# Designing a nanobody against ribosomal protein uL23

The target is large ribosomal subunit protein uL23 from Staphylococcus aureus: MEARDILKRPVITEKSSEAMAEDKYTFDVDTRVNKTQVKMAVEEIFNVKVASVNIMNYKPKKKRMGRYQGYTNKRRKAIVTLKEGSIDLFN

The starting nanobody, numbered sequentially along its chain, is: QWQLVESGGGLVQAGGSLRLSCTASGFTVSTVLNGWYRQTAGNEREWVAFITSRGYTFYADSVKGRFTISRDNAKNTVYLQMNSLKPEDTAVYYCAAQDHRTRPASWGQGTPVTVSS

Structure prediction before any mutation:
């Protein structure tokens, strides 16, 4: 699986990312990937060194009953802590 | 000293296109993370696109498929090609650059874009 297929997009939020300002960065990732794959992808794409990765799984949610019924798609996010450097533009 | 200067903004009709330019001085665009952001009055800045030093690109969902970030290393310039523009794309557009290892992010002054319906 290529690095681009692993990292879908950075999650860049407003100033509500105070915890992220401590060298933690959030990405939407493929639902099939593990910590090691995320680490390698971030290091390749952003040319950084990763200290740790925490994976968060978001369960499907019921959708409103208006025009359609069902559940939201499964989502996976990764919180990446850098060993050195920072990506200030995420904040 | 790093400087970024945006240009190419203006008034355009919905469905139209604009190409924004961000010319850098004091550093080489191909060695850093470059991005575009936009801001409407009374709101927080919204991320639009990134291009990494290694050439990977990322887009906000609201612009994916319509906007393209690119760079011209010979001109030390980053571009944002904006197609199929909508009134909700109206904002001041800022370019930004960051060397993840040694420097805080640098920002341009902004270039206003107005999309009329």
């Amino acid at each position: 699986m290529e690095a681009r297929d692993i990292l879908k997009r950075p999650v860049i939020t407003e100033k509500s990312s105070e915890a992220m300002a401590e060298d933690k960065y959030t990405f939407d990732v493929d639902t099939r990937v593990n910590k090691t794959q995320v680490k390698m992808a971030v290091e390749e794409i952003f040319n950084v060194k990763v200290a740790s990765v925490n994976i968060m799984n978001y369960k499907p949610k019921k959708k409103r009953m208006g025009r359609y019924q069902g559940y939201t798609n499964k989502r996976r996010k990764a919180i990446v802590t850098l060993k050195e450097g920072s990506i200030d533009l995420f904040n | 000293q790093w400087q970024l200067v945006e240009s190419g903004g203006g008034l355009v009709q919905a469905g139209g296109s604009l190409r924004l330019s961000c010319t850098a001085s004091g550093f080489t665009v191909s060695t850093v993370l470059n991005g575009w952001y936009r801001q409407t009055a009374g709101n927080e800045r919204e991320w639009v696109a990134f291009i990494t030093s290694r050439g990977y690109t990322f887009y906000a969902d609201s612009v994916k498929g319509r906007f393209t970030i690119s760079r011209d290393n010979a001109k030390n310039t980053v571009y944002l090609q904006m197609n199929s523009l909508k009134p909700e794309d109206t904002a001041v557009y800022y370019c930004a650059a960051q060397d993840h290892r040694t420097r805080p992010a640098s920002w341009g002054q902004g270039t206003p874009v107005t999309v009329s319906s």

All structures and binding effects here are computed rather than measured, so experiments might show something different.

## 1. R54->L

Binder R54, in CDR2, forms a salt bridge with target E44 and hydrogen-bonds to the E44 backbone and to N47. Does R54->L favour or disfavour binding?

It is predicted to disfavour binding. Leucine only grazes target E44, and binder H100 loses its hydrogen bond to the target's N47 backbone. This polar patch probably needs a side chain that can donate hydrogen bonds.

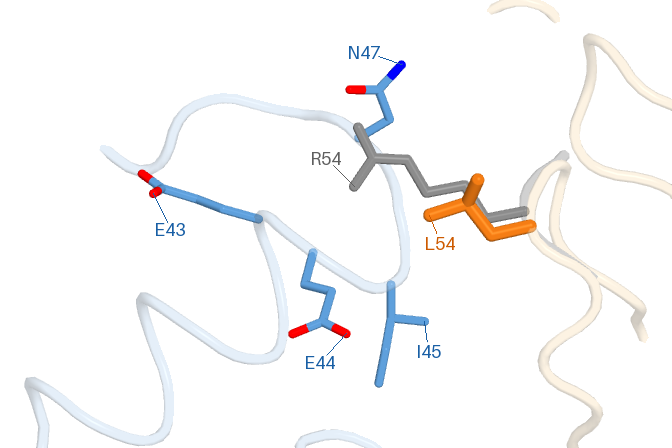
R54->L, with the old side chain in gray, the new one in orange and target E43, E44, I45 and N47 in blue. Each close-up shows one of several predicted models, with close polar atoms joined by dashes; some don't hold up in repeat predictions, and the text doesn't count them.

## 2. L33->M

Binder L33, in CDR1, rests against the hydrophobic target residues F46 and L89. Put plainly, does L33->M help or harm binding?

It harms predicted binding. Methionine keeps both contacts and adds target I87, but packing against target I12, E14 and L89 is lost elsewhere in the binder. The longer side chain may shift how the nanobody sits.

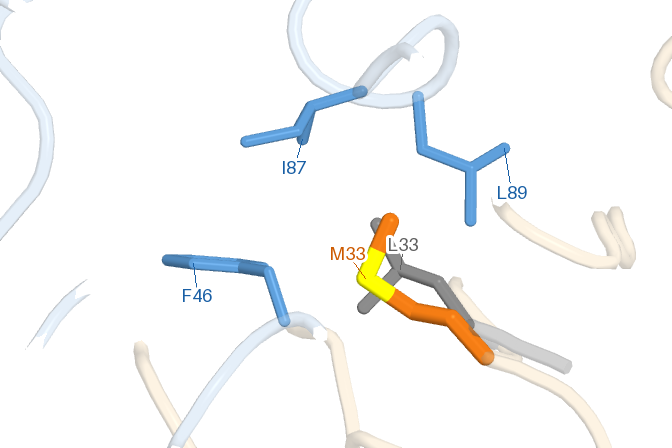
L33->M beside target F46, I87 and L89.

## 3. T52->Q/R54->A/Q98->R

Binder T52 hydrogen-bonds to the backbone of target I45, R54 pairs with target E44, and Q98 in CDR3 bonds to the backbone of target S86 and D88. True or false: T52->Q/R54->A/Q98->R improves on the parent, still the starting design?

False; predicted binding is far weaker. No reliable bound arrangement emerges, so there are no new contacts to inspect, and no single substitution can be blamed.

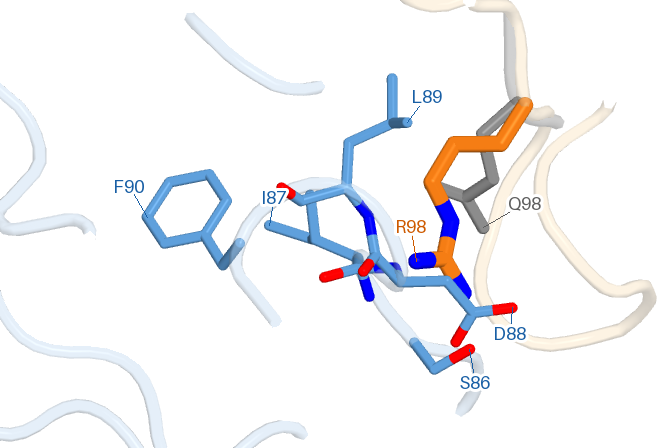
Q98->R near target S86 through F90, with the variant overlaid on the parent's pose.

## 4. R101->N

Binder R101, in CDR3, only brushes target G85. Is binding preserved in the R101->N variant?

No, it is predicted to fall. Asparagine is just as peripheral, but neighbouring binder H100 loses its bond to the target's N47 backbone and its contact with V48. Position 101 may matter indirectly, by shaping the loop.

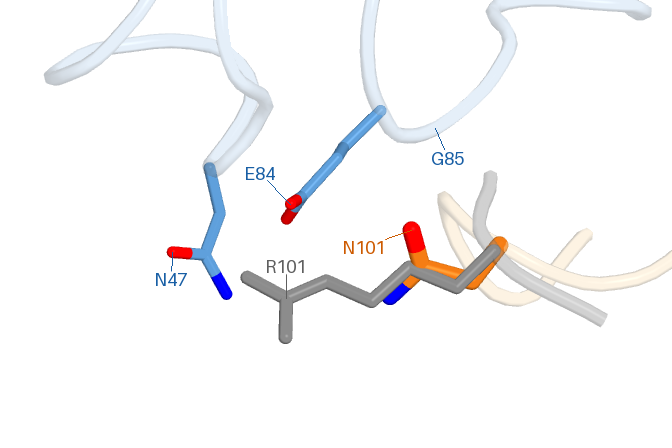
R101->N with target N47, E84 and G85.

## 5. F50->M/H100->Q/P104->N

Binder F50 lies against target P10, I12, L89 and F90. Binder H100 bonds to the backbone of target N47 and S86, while P104 hardly reaches target D88. Does F50->M/H100->Q/P104->N favour or disfavour binding?

It favours binding in the prediction, and this variant becomes the parent. M50 touches only target F90, and N104 makes no lasting contact. Q100 hydrogen-bonds to the backbone of target F46 and holds target S86 through both side chain and backbone. This network may outweigh the lost packing, though the substitutions cannot be credited separately here.

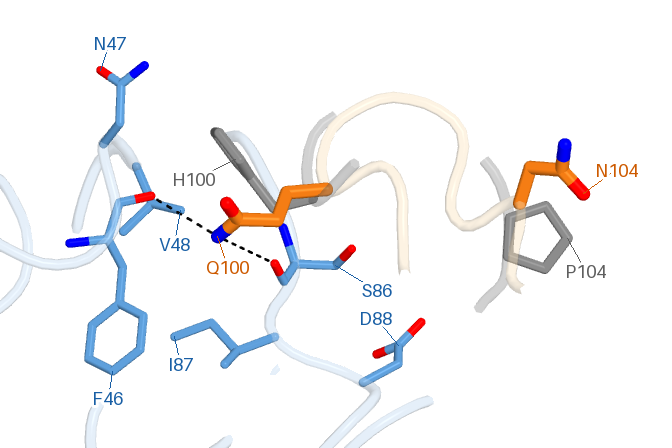
H100->Q and P104->N with target F46, N47, S86 and D88.

## 6. M50->F/R54->N/Q98->R

In the new parent, M50 touches target F90, R54 engages target E44 and N47, and Q98 hydrogen-bonds to target S86 and D88. Does M50->F/R54->N/Q98->R help or harm?

It greatly harms predicted binding. F50 meets target P10, F46 and L89, and N54 keeps only the bond to target E44's backbone. R98 gains a salt bridge to target D88 while binder R103 loses its own, suggesting that the arginines compete for one partner.

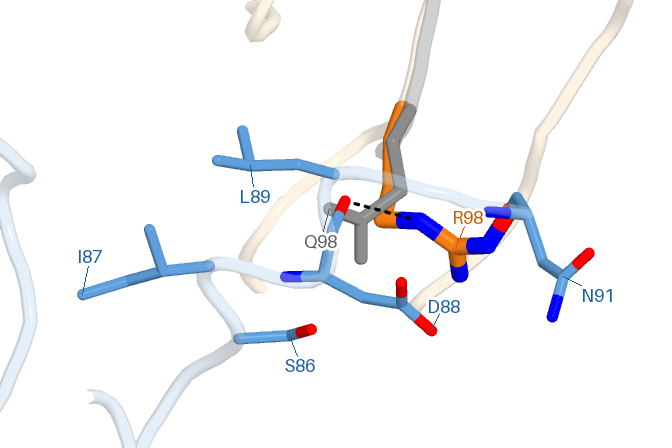
Q98->R among target S86, D88, L89 and N91.

## 7. N34->M/T52->M/R103->N

Binder N34 skims target L89, T52 bonds to target I45's backbone, and R103 forms salt bridges with target D23 and D88. True or false: N34->M/T52->M/R103->N favours binding relative to the parent?

False; binding is expected to drop sharply. The variant cannot be placed on the target with confidence. Losing threonine's hydroxyl or arginine's charge could contribute, but their effects are not separated.

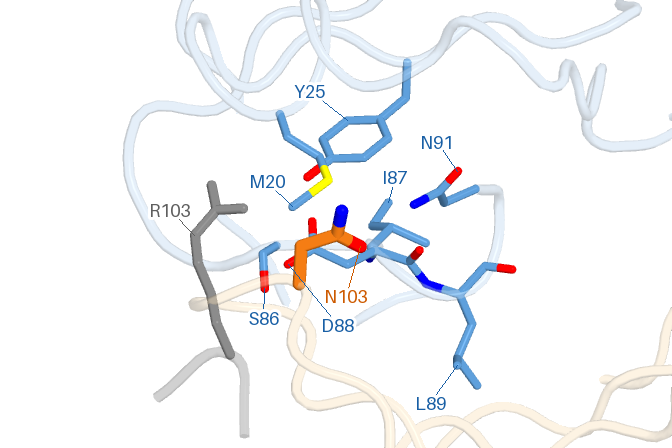
R103->N near target Y25, S86 and D88, with the variant superimposed on the parent's pose.

## 8. T52->L/F58->Y/R103->Y

Binder F58 spreads over target K8, R9, P10, I45 and F46. T52 also meets target I45 and F46, and R103 pairs with target D23 and D88. Is binding preserved with T52->L/F58->Y/R103->Y?

No, modelled binding is much reduced, and the binding mode is uncertain. As in variant 7, binder positions 52 and 103 both change, so the result says little about tyrosine at 58.

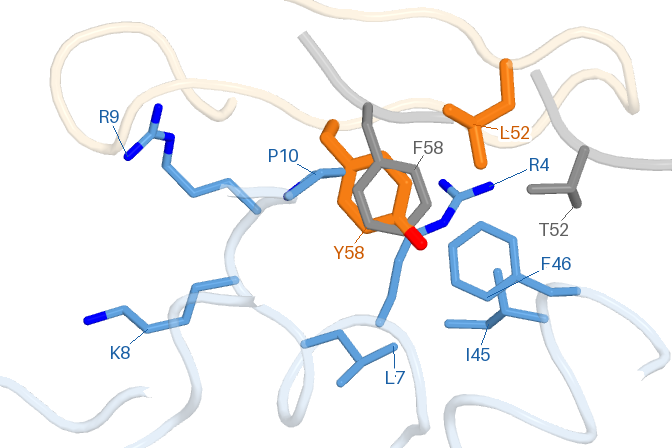
F58->Y and T52->L with target K8, R9, P10, I45 and F46.

## 9. R54->Y/T57->D/Q100->N

Binder R54 bonds to target E44 and N47, the T57 backbone to target R4, and Q100 to target F46 and S86. Does R54->Y/T57->D/Q100->N favour or disfavour binding?

It strongly disfavours predicted binding. D57 gains a salt bridge with target R4, but Y54 makes no hydrogen bonds to the target, and the shorter N100 side chain no longer bonds to target S86. The new charge pair apparently cannot repay those losses.

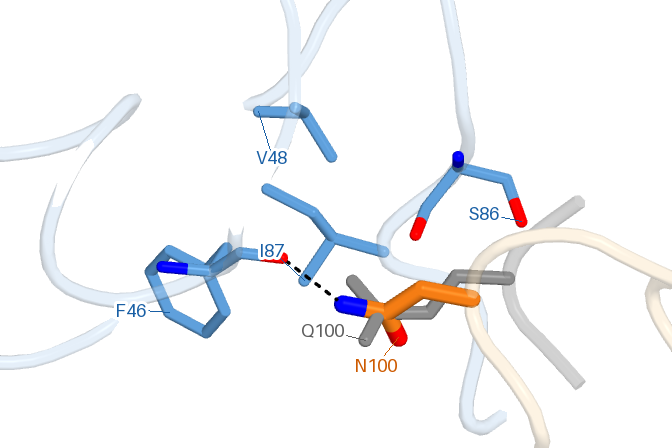
Q100->N beside target F46, V48, S86 and I87.

## 10. Q100->H

The side chain of binder Q100 links the backbones of target F46 and S86. Does Q100->H, which restores the starting residue, help or harm?

It harms computed binding. Histidine bonds instead to the backbone of target N47 and leans on N47 and V48, keeping only a backbone-to-backbone bond with S86. This isolates glutamine's value, which probably comes from a flexible amide that can span two target segments.

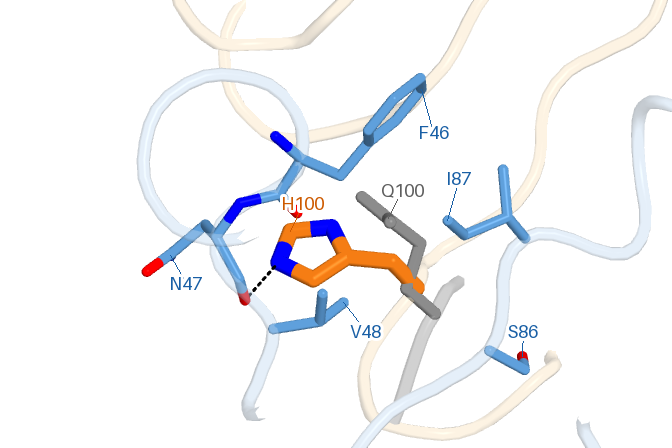
Q100->H with target F46, N47, V48 and S86.

## 11. T52->S/R54->N/Q100->H

Binder T52, R54 and Q100 bond to the target backbone at I45, E44 and F46 respectively. True or false: T52->S/R54->N/Q100->H, which keeps all three polar, favours binding?

False; the prediction is far worse. All three of those bonds survive, but the salt bridge to target E44 goes, as do bonds from binder 100 to target S86 and from Q98 to target D88. The drop exceeds that of Q100->H alone, suggesting an added cost from the CDR2 substitutions.

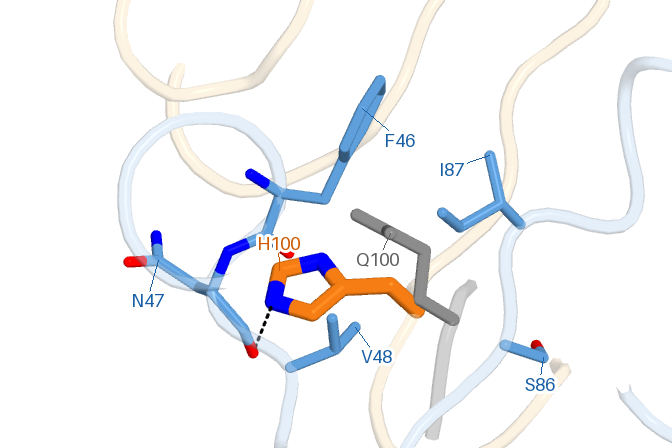
Q100->H in the triple variant, near target F46, N47 and S86.

## 12. R54->N

Binder R54 offers target E44 both a positive charge and a bond to its backbone, and also contacts target N47. Is binding preserved with R54->N alone?

Yes, predicted binding is essentially preserved, and the parent keeps R54. Asparagine retains only the backbone bond, while binder Y37 and M50 gain contacts with target L89 and F46 respectively. Since leucine lost that bond and fared worse, it may matter more than the charge.

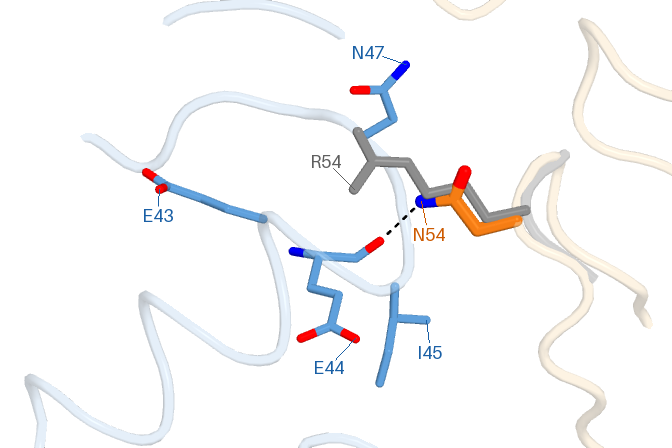
R54->N beside target E43, E44, I45 and N47.

## 13. T52->W

Binder T52 sits against target F46 while bonding to the backbone of target I45. Does T52->W favour or disfavour binding?

It is predicted to disfavour binding heavily, and no convincing complex results. Tryptophan lacks the hydroxyl and is probably too bulky for this spot. That reading fits the glutamine, methionine and leucine variants at 52, which also lacked a reliable pose.

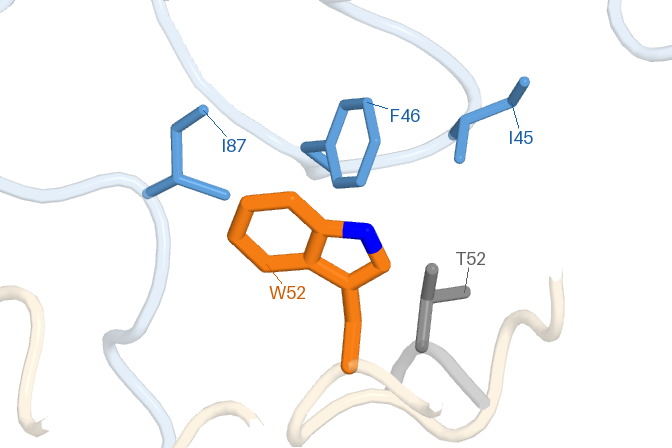
T52->W with target I45, F46 and I87.

## 14. M50->F/R54->N/Q98->H

Binder M50 contacts target F90, R54 pairs with target E44, and Q98 bonds to target S86 and D88. Does M50->F/R54->N/Q98->H help or harm?

It harms predicted binding, though less than variant 6, which differs only by having arginine at 98. H98 bonds to target S86, and N54 to target E44's backbone. F50 reaches target P10, F46 and L89, while binder L33 and F58 lose contact with F46, so the ring may displace its neighbours.

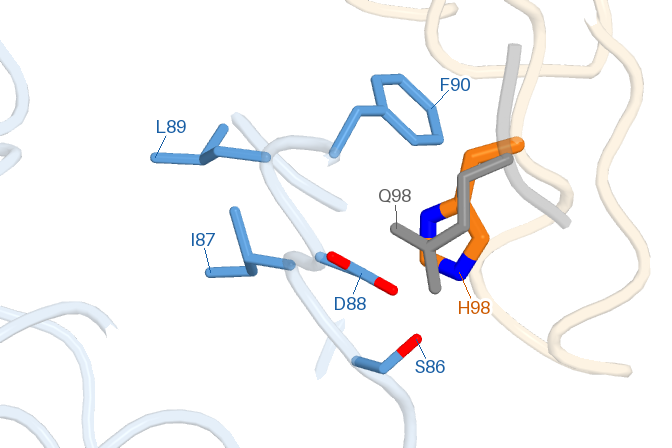
Q98->H in the triple variant, with target S86, D88 and F90.

## 15. Y56->I/A96->I/Q100->S

Binder Y56 hydrogen-bonds to target E44, A96 touches target L89, and Q100 links target F46 and S86. True or false: Y56->I/A96->I/Q100->S favours binding over the parent?

False; computed binding is much poorer. I56 touches target R4 and I45 but cannot bond to E44, I96 still meets target L89, and the S100 side chain trades target S86 for N47. Binder T52 and R54 also lose hydrogen bonds, so the damage is probably spread across the polar network.

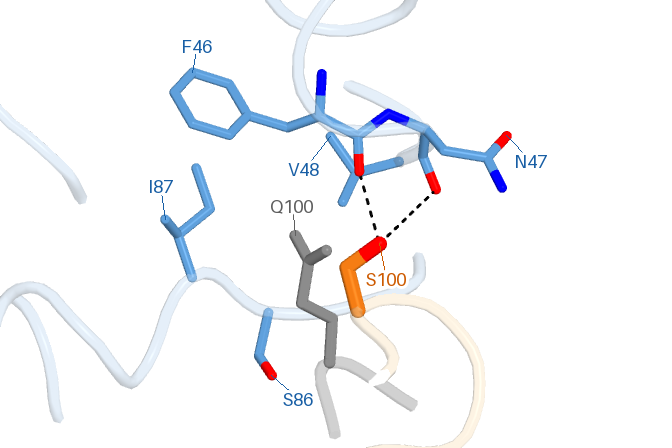
Q100->S near target F46, N47, V48 and S86.

## 16. Q98->H

Binder Q98 hydrogen-bonds to target S86 and D88 and lies against D88 and L89. Is binding preserved with Q98->H alone?

It is preserved and improved in the prediction, and this variant becomes the parent. H98 merely rests on target D88, so its own contacts do not explain the gain. Packing may improve elsewhere: binder Y37 gains target F90, F58 gains target L7, and M50 shifts from target F90 to F46. With R54->N neutral alone, M50->F becomes the likeliest liability in variant 14.

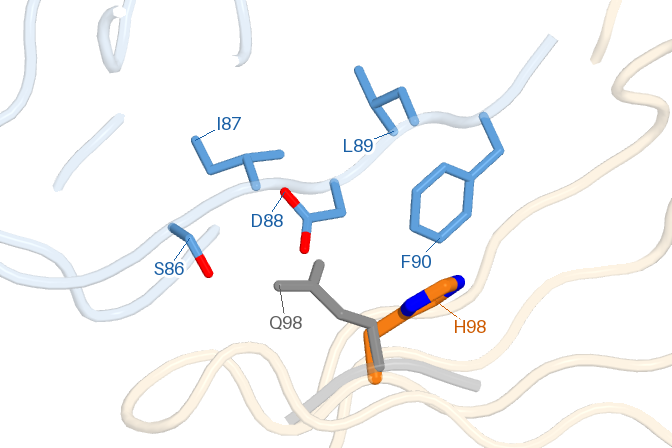
Q98->H beside target S86 through F90.

## 17. T52->S/R54->N/Q100->H

With H98 in place, binder T52 still meets target I45 and F46, R54 meets target E44 and N47, and Q100 links target F46 and S86. Does T52->S/R54->N/Q100->H favour or disfavour binding in this parent?

It again strongly disfavours predicted binding. S52 and N54 keep their bonds to the target backbone but lose target F46 and N47 respectively, and H100 turns toward target N47 and V48. Binder H98 gains contacts with target S86 and I87, apparently without compensating.

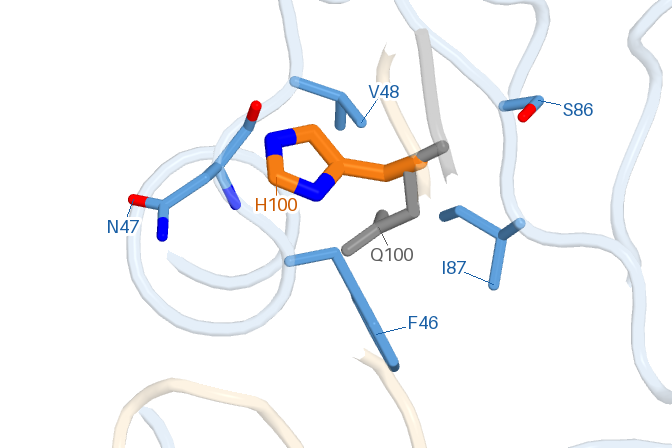
Q100->H with target F46, N47, V48, S86 and I87.

## What this target wants

The best design is variant 16, carrying F50->M/Q98->H/H100->Q/P104->N: QWQLVESGGGLVQAGGSLRLSCTASGFTVSTVLNGWYRQTAGNEREWVAMITSRGYTFYADSVKGRFTISRDNAKNTVYLQMNSLKPEDTAVYYCAAHDQRTRNASWGQGTPVTVSS

It is predicted to bind better than the start, with moderate confidence in its modelled interface.

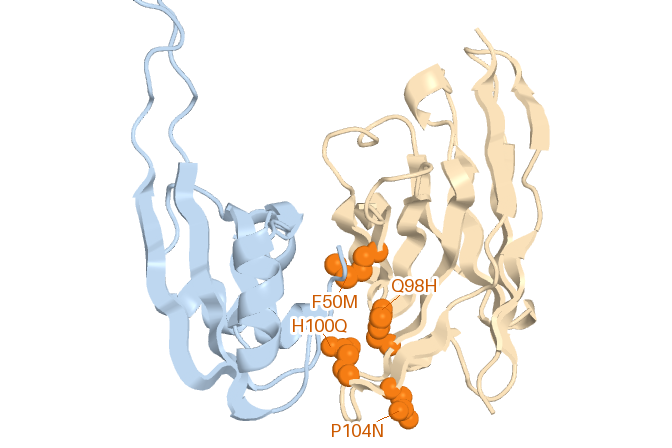
The final complex, with the target pale blue, the binder pale orange and side chains that differ from the start as orange spheres.

The predictions favour a binder that combines hydrophobic packing with hydrogen bonds to the target's exposed backbone. Binder L33, W47, M50 and F58 cover the nonpolar surface around target P10, I12, F46 and L89, while binder Y37 and W107 meet target F90.

For the backbone bonds, they favour a small threonine at binder 52, a donor such as arginine or asparagine at 54, and glutamine at 100. Histidine is preferred at 98. Binder Y56 bonds to target E44, and binder D61 and R103 pair with target R9 and D23, though none of these is tested alone.

The predictions argue against bulk at binder 52, leucine at 54, methionine at 33, histidine at 100 and asparagine at 101. Phenylalanine at 50, serine at 52 and arginine at 98 also look unfavourable, but only on the evidence of combined substitutions.